# Substitutions in a minibinder against 3-deoxy-D-manno-octulosonate 8-phosphate phosphatase

Target, a bacterial phosphatase: MAGRAGRAHNPEEAARRVRLLLLDVDGVLTDGGLYVLPGGGEAVRFDVRDGLGLVRARQEGLAVGFVSGRSTDAVRARAAELGVEEVHLGVKDKATVLAAILSRRGLTPEEVCYVGDDLPDIPVLEAVGLPVTVPEAPDEVVDAAAYVTRHPGGRGAVREVVDFVLRARSGASEGA

Starting binder, 73 residues: MSPLDEMVARFASYFNEDERAEFLEFVAEIMENGYSDAMQFRMVFDLFAAMLQESIERRLRRRFGLKPRRHRQ

A model of the two together, with the target as the first chain:
């Protein structure tokens, strides 16, 4: 049951095929920090640059989805704010969610970019055409990725990935 | 000059040439996406705070000879 890595030797080539960007939340769209509130609520910080990137992705026809092992109102609110409709929270098995998304959308793994930062992300990273991680990720996660962002999670990493994918799709090898 | 324009100009003065260009590109994107005035102020402030922290961290790493964090190859 070894994951089939979409380990692209050339991430720009893999990015040209991407039709769906799937994102872990904690440690990718956030820095992994939680603000635990009196009464049990939680707050997280999302980065403005990532939000702008995701709006641009939607405008350019790149589908976007969130896949998180946790279920929080803050993430639902952020998804709604950004118009992200592919939202999967409280996920125990991310690979099963990936398979369901692919079947429903008629996509292949080569058409997916996944951004993850932790060990539970590895099965998805090994399955997709463009596996991406962030600089703070454990070595095992870095080993499963084809591309490590320059920006940290929660500090523009997702904007960087969106720009990379959109450039590759529009440029078709003209300015790599 | 609107109060937002004045704030943007003052915030931009904290950055070197490359950082300033990047900041202003994001600000232009904020302004083009149809956010309310209040939301634009908040987004510009949040953007500035994040980019300023990163700028300061870069300056400190250079001053003390520290290696940058891992980045894509």
């Amino acid at each position: 049951m070894a994951g089939r890595a979409g380990r692209a030797h050339n991430p720009e080539e893999a990015a040209r095929r991407v039709r769906l960007l799937l994102l872990d939340v904690d440690g990718v769209l956030t820095d992994g920090g939680l603000y635990v509130l009196p009464g049990g609520g939680e707050a997280v910080r999302f980065d403005v640059r990532d939000g702008l990137g995701l709006v641009r992705a939607r405008q350019e026809g790149l589908a976007v989805g969130f896949v998180s092992g946790r279920s929080t109102d803050a993430v639902r609110a952020r998804a709604a704010e950004l118009g992200v409709e592919e939202v999967h929270l409280g996920v125990k098995d991310k690979a099963t969610v990936l398979a369901a998304i692919l079947s429903r959308r008629g996509l292949t793994p080569e058409e997916v970019c996944y951004v993850g930062d932790d060990l539970p992300d590895i099965p998805v990273l090994e399955a997709v055409g463009l596996p991406v991680t962030v600089p703070e990720a454990p070595d095992e996660v870095v080993d499963a990725a084809a591309y490590v962002t320059r920006h940290p999670g929660g500090r523009g990493a997702v904007r960087e990935v969106v720009d990379f994918v959109l450039r590759a799709r529009s440029g078709a090898s003209e300015g790599a | 000059m609107s109060p937002l324009d004045e704030m943007v100009a003052r915030f931009a003065s904290y950055f070197n040439e490359d950082e300033r260009a990047e900041f202003l590109e994001f600000v232009a994107e904020i302004m083009e996406n149809g956010y309310s005035d209040a939301m634009q102020f908040r987004m510009v402030f949040d953007l500035f705070a994040a980019m300023l922290q990163e700028s300061i961290e870069r300056r400190l790493r250079r001053r003390f000879g520290l290696k940058p964090r891992r980045h894509r190859q």

The site combines a small hydrophobic patch, target Val48 and Leu52, with positively charged neighbours such as Arg49 and Arg159. The binder's second and third helices lie across it, while its C-terminal tail reaches target Asp139, Val148 and Arg150.

All structures and rankings here are computed, not measured. Each trial is compared with the baseline, the best design so far. Substitutions are always in the binder, and the residues they contact belong to the target.

## Trial 1: p.Asn16Ser, p.Phe26Tyr, p.Met39Arg, p.Ala49Glu

This set ranks higher and becomes the baseline. On helix 3, Ala49 has no lasting contact, whereas Glu49 forms salt bridges with target Arg45 and Arg155. Met39 only grazes target Glu81, but Arg39 pairs with it, despite the like charge of target Arg78 nearby. Tyr26 keeps an aromatic ring against target Arg49 and Arg159, and loop position 16 remains unengaged.

Elsewhere, binder Gln53, Arg69 and Arg70 gain polar contacts. Better charge matching is a plausible explanation, though no substitution is isolated.

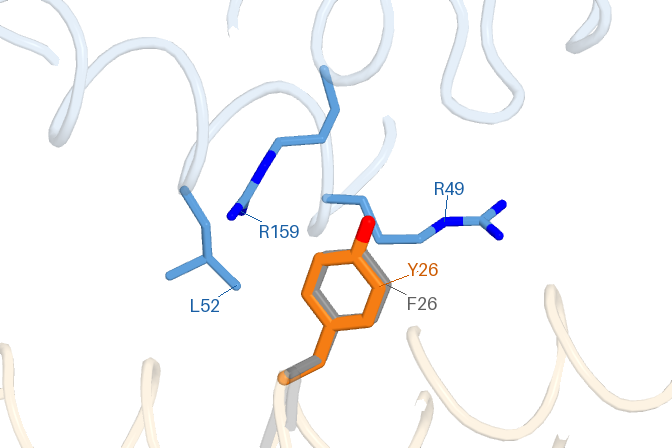
p.Phe26Tyr with target Arg49, Leu52 and Arg159; the old side chain is gray, the new one orange and target residues blue. These views use one predicted model apiece and draw its polar contacts as dashes; only those that persist from model to model count as bonds in the text.

## Trial 2: p.Tyr26Trp, p.Ile30Met, p.Met43Leu, p.Gln73Tyr

The variant ranks far lower and cannot be placed reliably, so its new contacts are unknown. In the baseline, Ile30 and Met43 cover target Leu52, Tyr26 lies against arginines, and Gln73 rests on target Tyr147. Reshaping several packing residues together may spoil the fit.

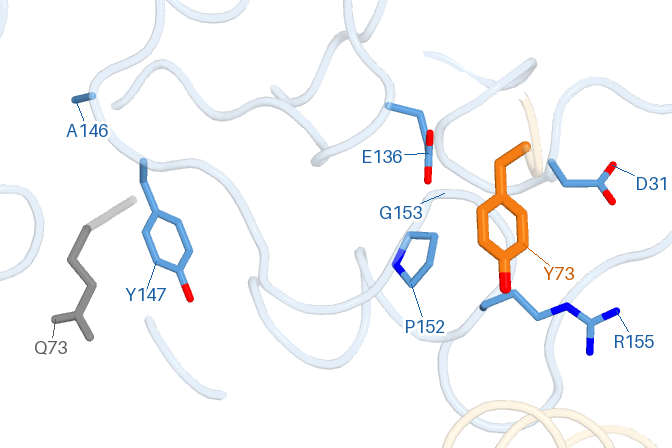
p.Gln73Tyr overlaid on the baseline pose, near target Ala146 and Tyr147.

## Trial 3: p.Tyr35Phe, p.Ala50Ile, p.Gln53Glu, p.Arg70Pro

These substitutions rank lower, and the binder shifts. Phe35 and Ile50 turn glancing contacts into packing, the former against target Leu52 and the latter against Arg45, Asp47 and Arg155. Glu53 replaces a hydrogen bond to target Arg155 with salt bridges to it and Arg45.

However, Pro70 loses the arginine's bridge to target Asp139 and its hydrogen bonds to the Pro135 and Ala137 backbone. Binder Glu54 also approaches the like-charged target Asp47. These costs may outweigh the gains.

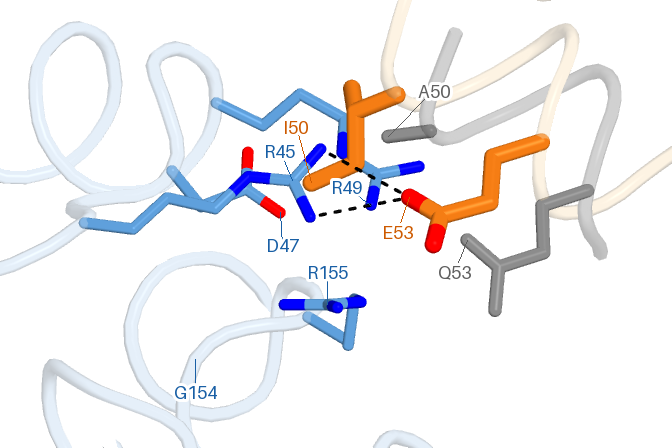
p.Ala50Ile and p.Gln53Glu with target Arg45, Asp47 and Arg155.

## Trial 4: p.Tyr26Phe, p.Glu54Gln, p.Arg70Ser, p.Arg72Lys

The result ranks far lower, again with a shifted pose. Baseline Arg72 hydrogen-bonds to the backbone of target Val142, Ala145 and Val148, but neither Lys72 nor Ser70 holds a contact. Lysine keeps the charge while lacking arginine's broad hydrogen-bonding group, which may matter here.

Gln54 trades the salt bridge with target Arg49 for hydrogen bonds, and binder Glu49 and Arg69 lose their bridges. Phe26 keeps the tyrosine's partners, so the polar losses seem the likelier cause.

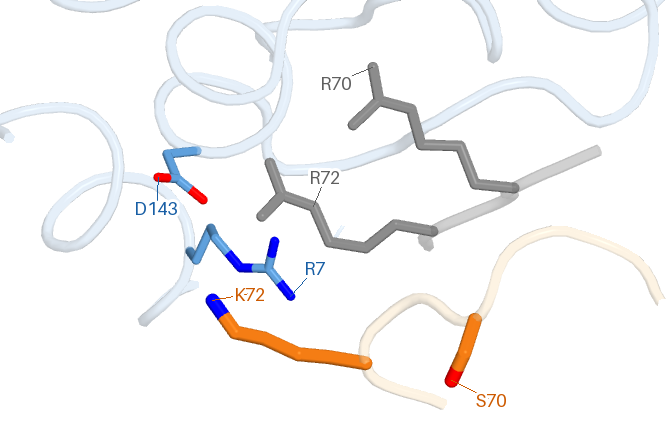
p.Arg70Ser and p.Arg72Lys with target Arg7 and Asp143, the old binder overlaid on the new pose.

## Trial 5: p.Tyr26Trp, p.Asn33Asp, p.Glu49Ala, p.Ala50Val

This combination ranks far lower, with no dependable placement. Ala49 removes the carboxylate that pairs with target Arg45 and Arg155, Asp33 alters the hydrogen-bond partner of target Gln59, and Val50 adds bulk. Trp26 also appears in trial 2, hinting that its larger ring fits poorly.

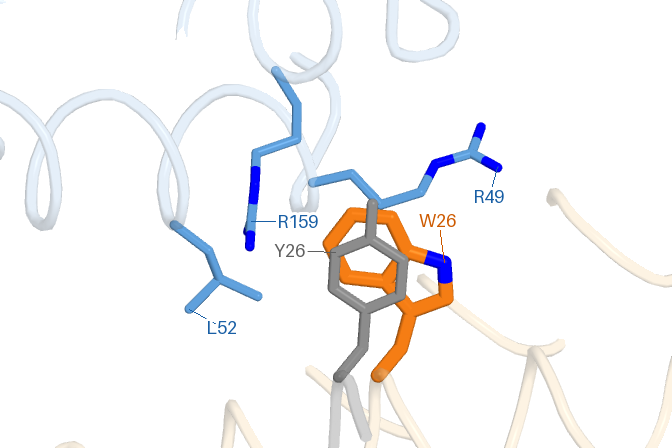
p.Tyr26Trp with target Arg49, Leu52 and Arg159.

## Trial 6: p.Glu29Phe, p.Arg39His, p.Gln53Asp, p.Arg72Tyr

Here the design ranks far lower and its position is uncertain. Phe29 cannot reproduce the glutamate's salt bridge to target Arg159, and mostly neutral His39 is a poorer charge partner for target Glu81. Either loss could contribute, as could replacing the tail's Arg72.

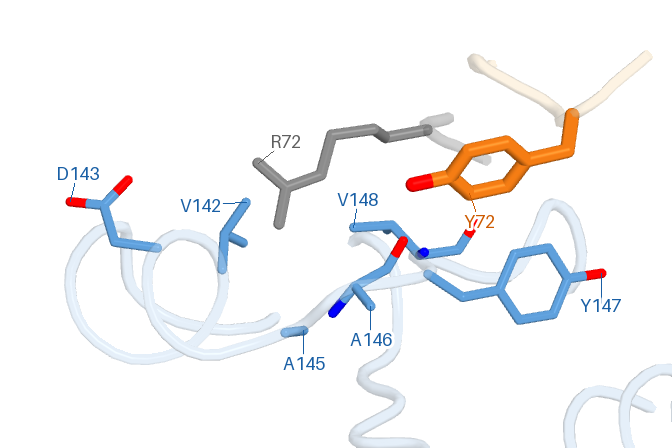
p.Arg72Tyr overlaid on the baseline pose, near target Val142, Ala145 and Val148.

## Trial 7: p.Glu29Leu, p.Gln53Asn, p.Glu54Leu, p.Arg72Tyr

Together these rank far lower, leaving no trustworthy complex. Leucines replace the glutamates that pair with target Arg159 and Arg49, probably leaving those charges uncompensated. Asn53 also shortens the side chain that reaches target Arg155.

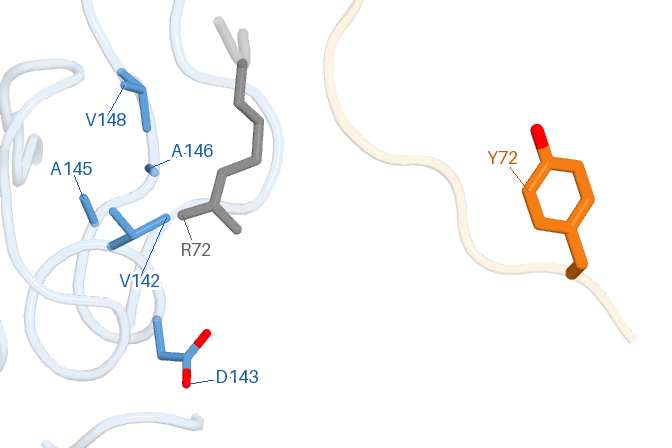
p.Arg72Tyr superimposed on the baseline pose, with target Val142, Asp143 and Val148.

## Trial 8: p.Asn33Lys, p.Leu47Ala, p.Arg69Lys, p.Arg70Ala

The variant ranks far lower, and its docking is unresolved. Ala47 trims the leucine lying against target Arg49, and Ala70 cannot bridge to target Asp139. Lys33 brings positive charge toward an already basic surface, another possible cost.

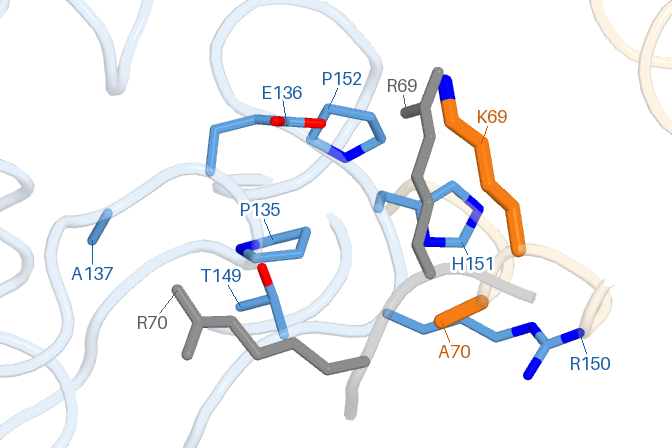
p.Arg70Ala and p.Arg69Lys overlaid on the baseline pose, near target Pro135, Glu136 and Pro152.

## Trial 9: p.Ile30Phe, p.Arg39Phe, p.Arg69Lys, p.Arg70Gln

This set also ranks far lower, without a reliable arrangement. Phe39 and Gln70 remove the charges paired with target Glu81 and Asp139, although Lys69 retains the one that faces Glu136. Phe30 might also crowd target Leu52.

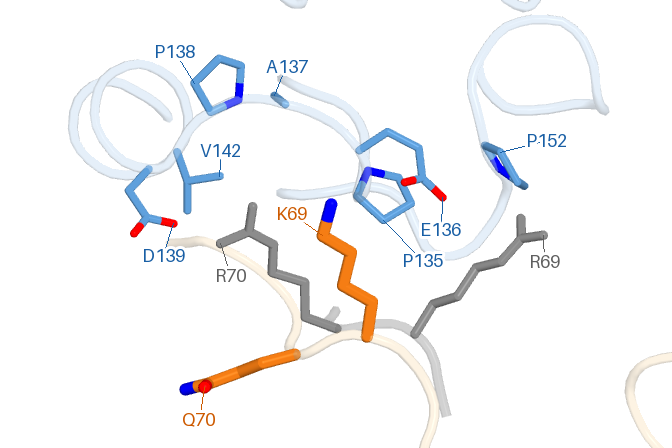
p.Arg70Gln and p.Arg69Lys overlaid on the baseline pose, near target Glu136 and Asp139.

## Trial 10: p.Glu29Ala, p.Tyr35Ile, p.Gln53Asp, p.Arg70Leu

The design ranks far lower and has no clear placement. Ala29 and Leu70 give up salt bridges to target Arg159 and Asp139. Baseline Tyr35 only brushes target Leu52 and Val55, making its replacement a less obvious suspect.

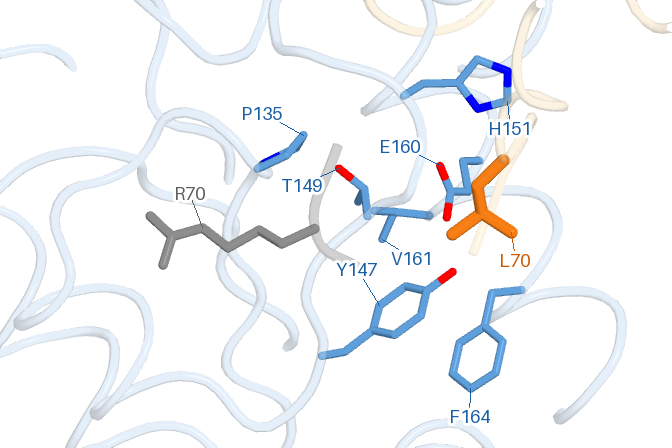
p.Arg70Leu overlaid on the baseline pose, near target Pro135, Tyr147 and His151.

## Trial 11: p.Tyr26Arg, p.Glu54Gln, p.Arg69Gln, p.Arg72Phe

These substitutions rank far lower, and the model is too uncertain to show contacts. Arg26 puts positive charge where tyrosine meets target Arg49 and Arg159, while Gln54 withdraws the acid from that same Arg49. Repulsion is a reasonable guess. Gln69 also forfeits the bridge to target Glu136.

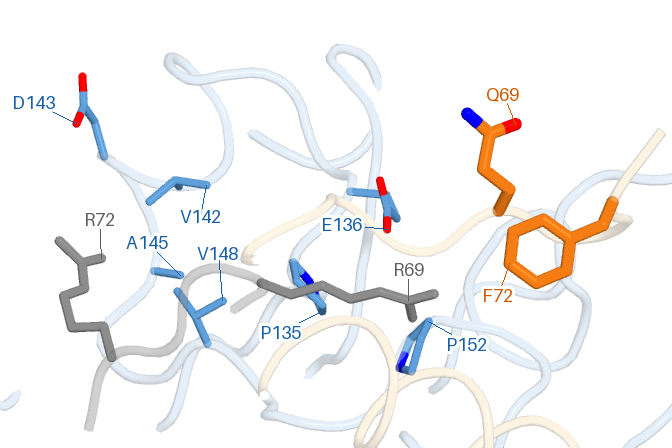
p.Arg72Phe and p.Arg69Gln overlaid on the baseline pose, near target Glu136, Val142 and Val148.

## Trial 12: p.Leu47Tyr, p.Glu49Gln, p.Gln53Tyr, p.Arg72Trp

Against the baseline this ranks far lower, with its pose undetermined. Gln49 neutralizes the partner of target Arg45 and Arg155. Large rings replace the residues contacting target Arg49, Arg155 and Val148, so both charge and shape may suffer.

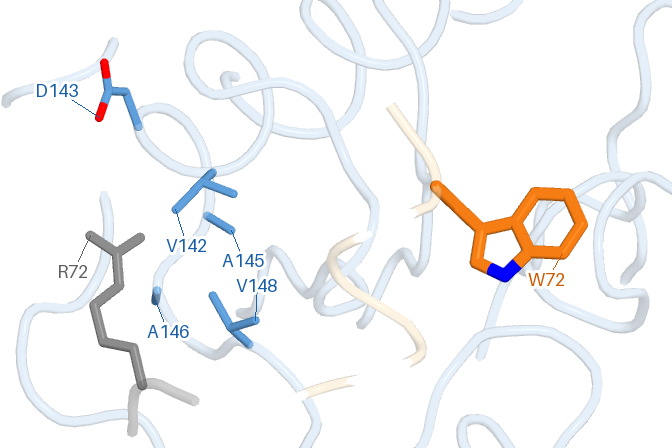
p.Arg72Trp overlaid on the baseline pose, near target Val142, Ala145 and Val148.

## Trial 13: p.Glu29Asp, p.Ala50Leu, p.Glu54Lys, p.Arg72Leu

The combination ranks far lower and yields no credible docking. Lys54 reverses the charge facing target Arg49, likely turning attraction into repulsion. Asp29 has less reach toward target Arg159, and the Leu72 side chain cannot donate hydrogen bonds.

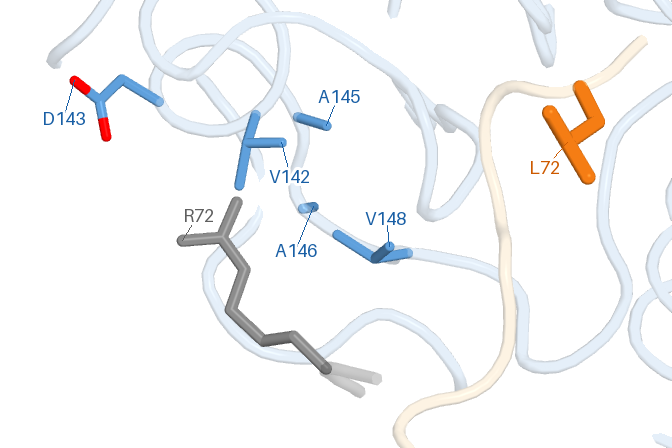
p.Arg72Leu overlaid on the baseline pose, near target Val142, Ala145 and Val148.

## Trial 14: p.Tyr26Asp, p.Ala50Gln, p.Arg72Phe, p.Gln73Asn

This variant ranks far lower, its placement again doubtful. Asp26 offers target Arg49 and Arg159 an opposite charge but sacrifices the ring that lies against them. That trade may be unfavorable, though the longer Gln50 and altered tail could equally be responsible.

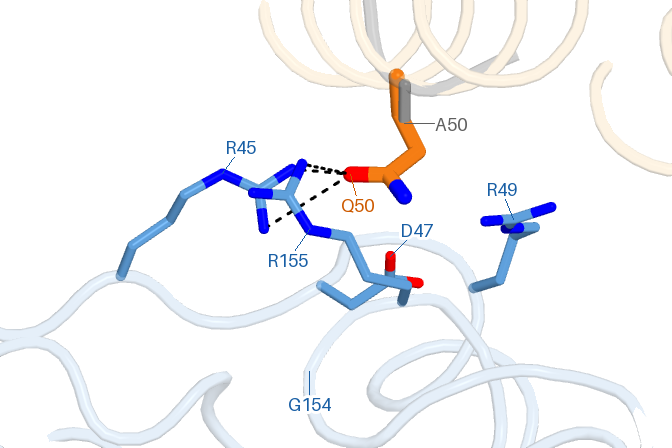
p.Ala50Gln with target Arg45, Asp47, Arg49 and Arg155.

## Trial 15: p.Met31Lys, p.Asn33Phe, p.Asp46Glu, p.Gln53Glu

The design ranks higher, and all four substitutions enter the baseline. On helix 2, Asn33 hydrogen-bonds to target Gln59, whereas Phe33 spreads across Leu52, Val55, Arg56 and Gln59, plausibly burying more nonpolar surface. The longer Glu46 settles against target Val48, Glu53 turns the hydrogen bond with target Arg155 into a salt bridge, and position 31 stays unengaged.

As the pose shifts, binder Tyr26 gains target Leu52, binder Glu29 exchanges Leu52 for a bridge to Arg56, and binder Glu49 loses its bridges. Glu53 also appears in the lower-ranking trial 3, so it guarantees no gain.

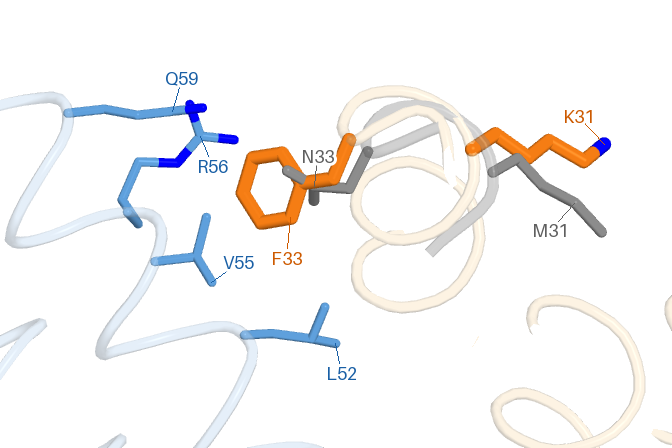
p.Asn33Phe and p.Met31Lys with target Leu52, Val55, Arg56 and Gln59.

## Trial 16: p.Glu32Leu, p.Phe33Tyr, p.Arg39Trp, p.Arg70Glu

Compared with the new baseline, this ranks far lower. Leu32 loses the bridge to target Arg56, as does binder Glu29. Tyr33 hydrogen-bonds to target Gln59 but gives up phenylalanine's wider packing. Trp39 merely skims target Glu81, although binder Arg42 takes over that bridge, and Glu70 leaves target Pro152. The losses around target Arg56 may be the main cost.

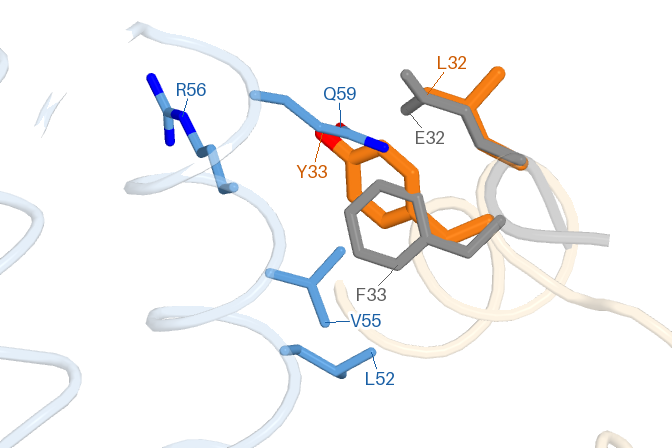
p.Phe33Tyr and p.Glu32Leu with target Leu52, Val55, Arg56 and Gln59.

## Trial 17: p.Glu29Tyr, p.Glu53Met, p.Glu54Asp, p.Gln73Tyr

The set ranks far lower. Tyr29 rests against target Arg159 but cannot keep glutamate's bridges to it and Arg56. Met53 hardly reaches target Arg155, though Asp54 now pairs with both Arg49 and Arg155. Position 73 stays free. New tail hydrogen bonds apparently cannot offset the lost helix contacts.

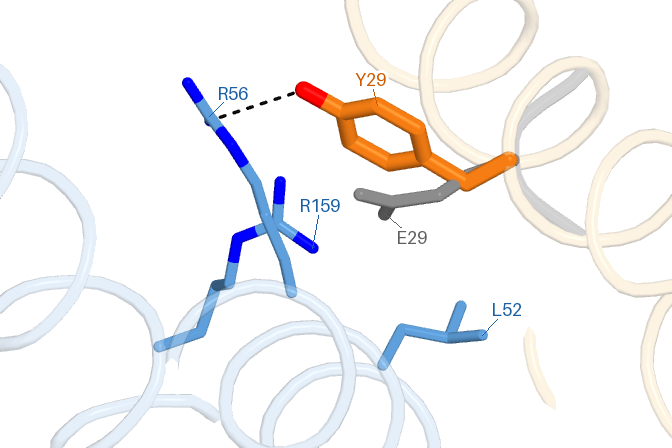
p.Glu29Tyr with target Leu52, Arg56 and Arg159.

## Trial 18: p.Glu32Gln, p.Ala50Pro, p.Glu53Asp, p.His71Arg

This design ranks far lower and cannot be positioned with confidence. Proline at position 50 probably disturbs helix 3. Gln32 also removes a charge paired with target Arg56, and Asp53 shortens the reach to target Arg155.

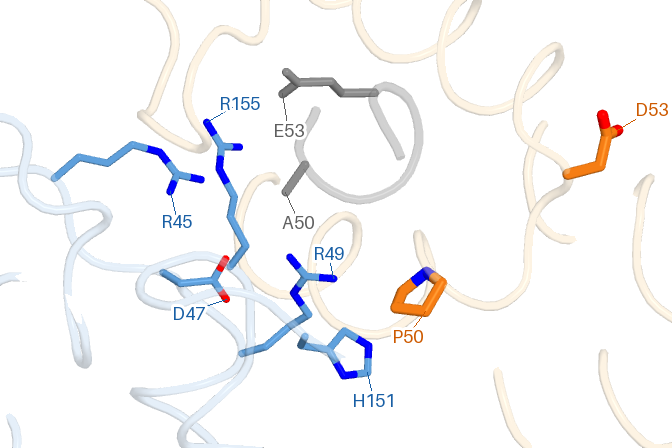
p.Ala50Pro and p.Glu53Asp overlaid on the baseline pose, near target Arg45, Arg49 and Arg155.

## What the target wants

The best design overall comes from trial 15 and also carries the substitutions of trial 1: MSPLDEMVARFASYFSEDERAEFLEYVAEIKEFGYSDARQFRMVFELFEAMLEESIERRLRRRFGLKPRRHRQ

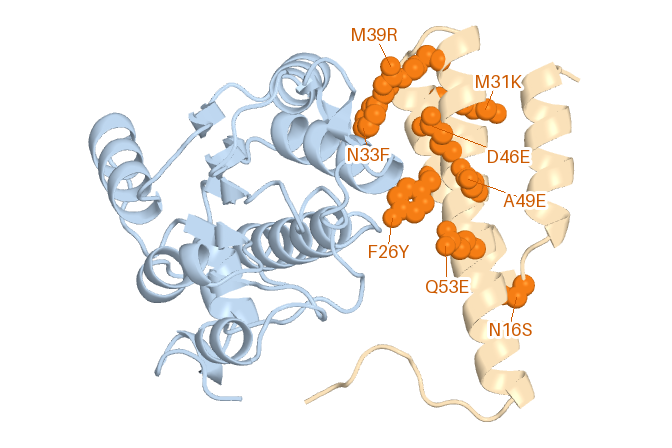
The final complex, with the target pale blue, the binder pale orange and side chains that differ from the start as orange spheres.

The predictions favor a hydrophobic centre bordered by acids. In the confidently modelled final interface, binder Tyr26, Ile30, Phe33 and Met43 surround target Leu52. Binder Met43 and Glu46 cover target Val48, and binder Leu47 lies against target Arg49. Glutamates at binder positions 29, 32, 53 and 54 meet target Arg159, Arg56, Arg155 and Arg49, while binder Arg39 pairs with target Glu81.

The predictions also favor keeping the tail arginines, since every variant replacing Arg70 or Arg72 ranks lower. Their role is less certain, because the final tail's steady contact is just Arg70 against target Pro152.

Removing or reversing the interface acids, placing tryptophan or a charge at position 26, and putting proline into helix 3 all accompany much poorer predicted binding. Because the substitutions come in groups, these are patterns to avoid rather than proven effects of single residues.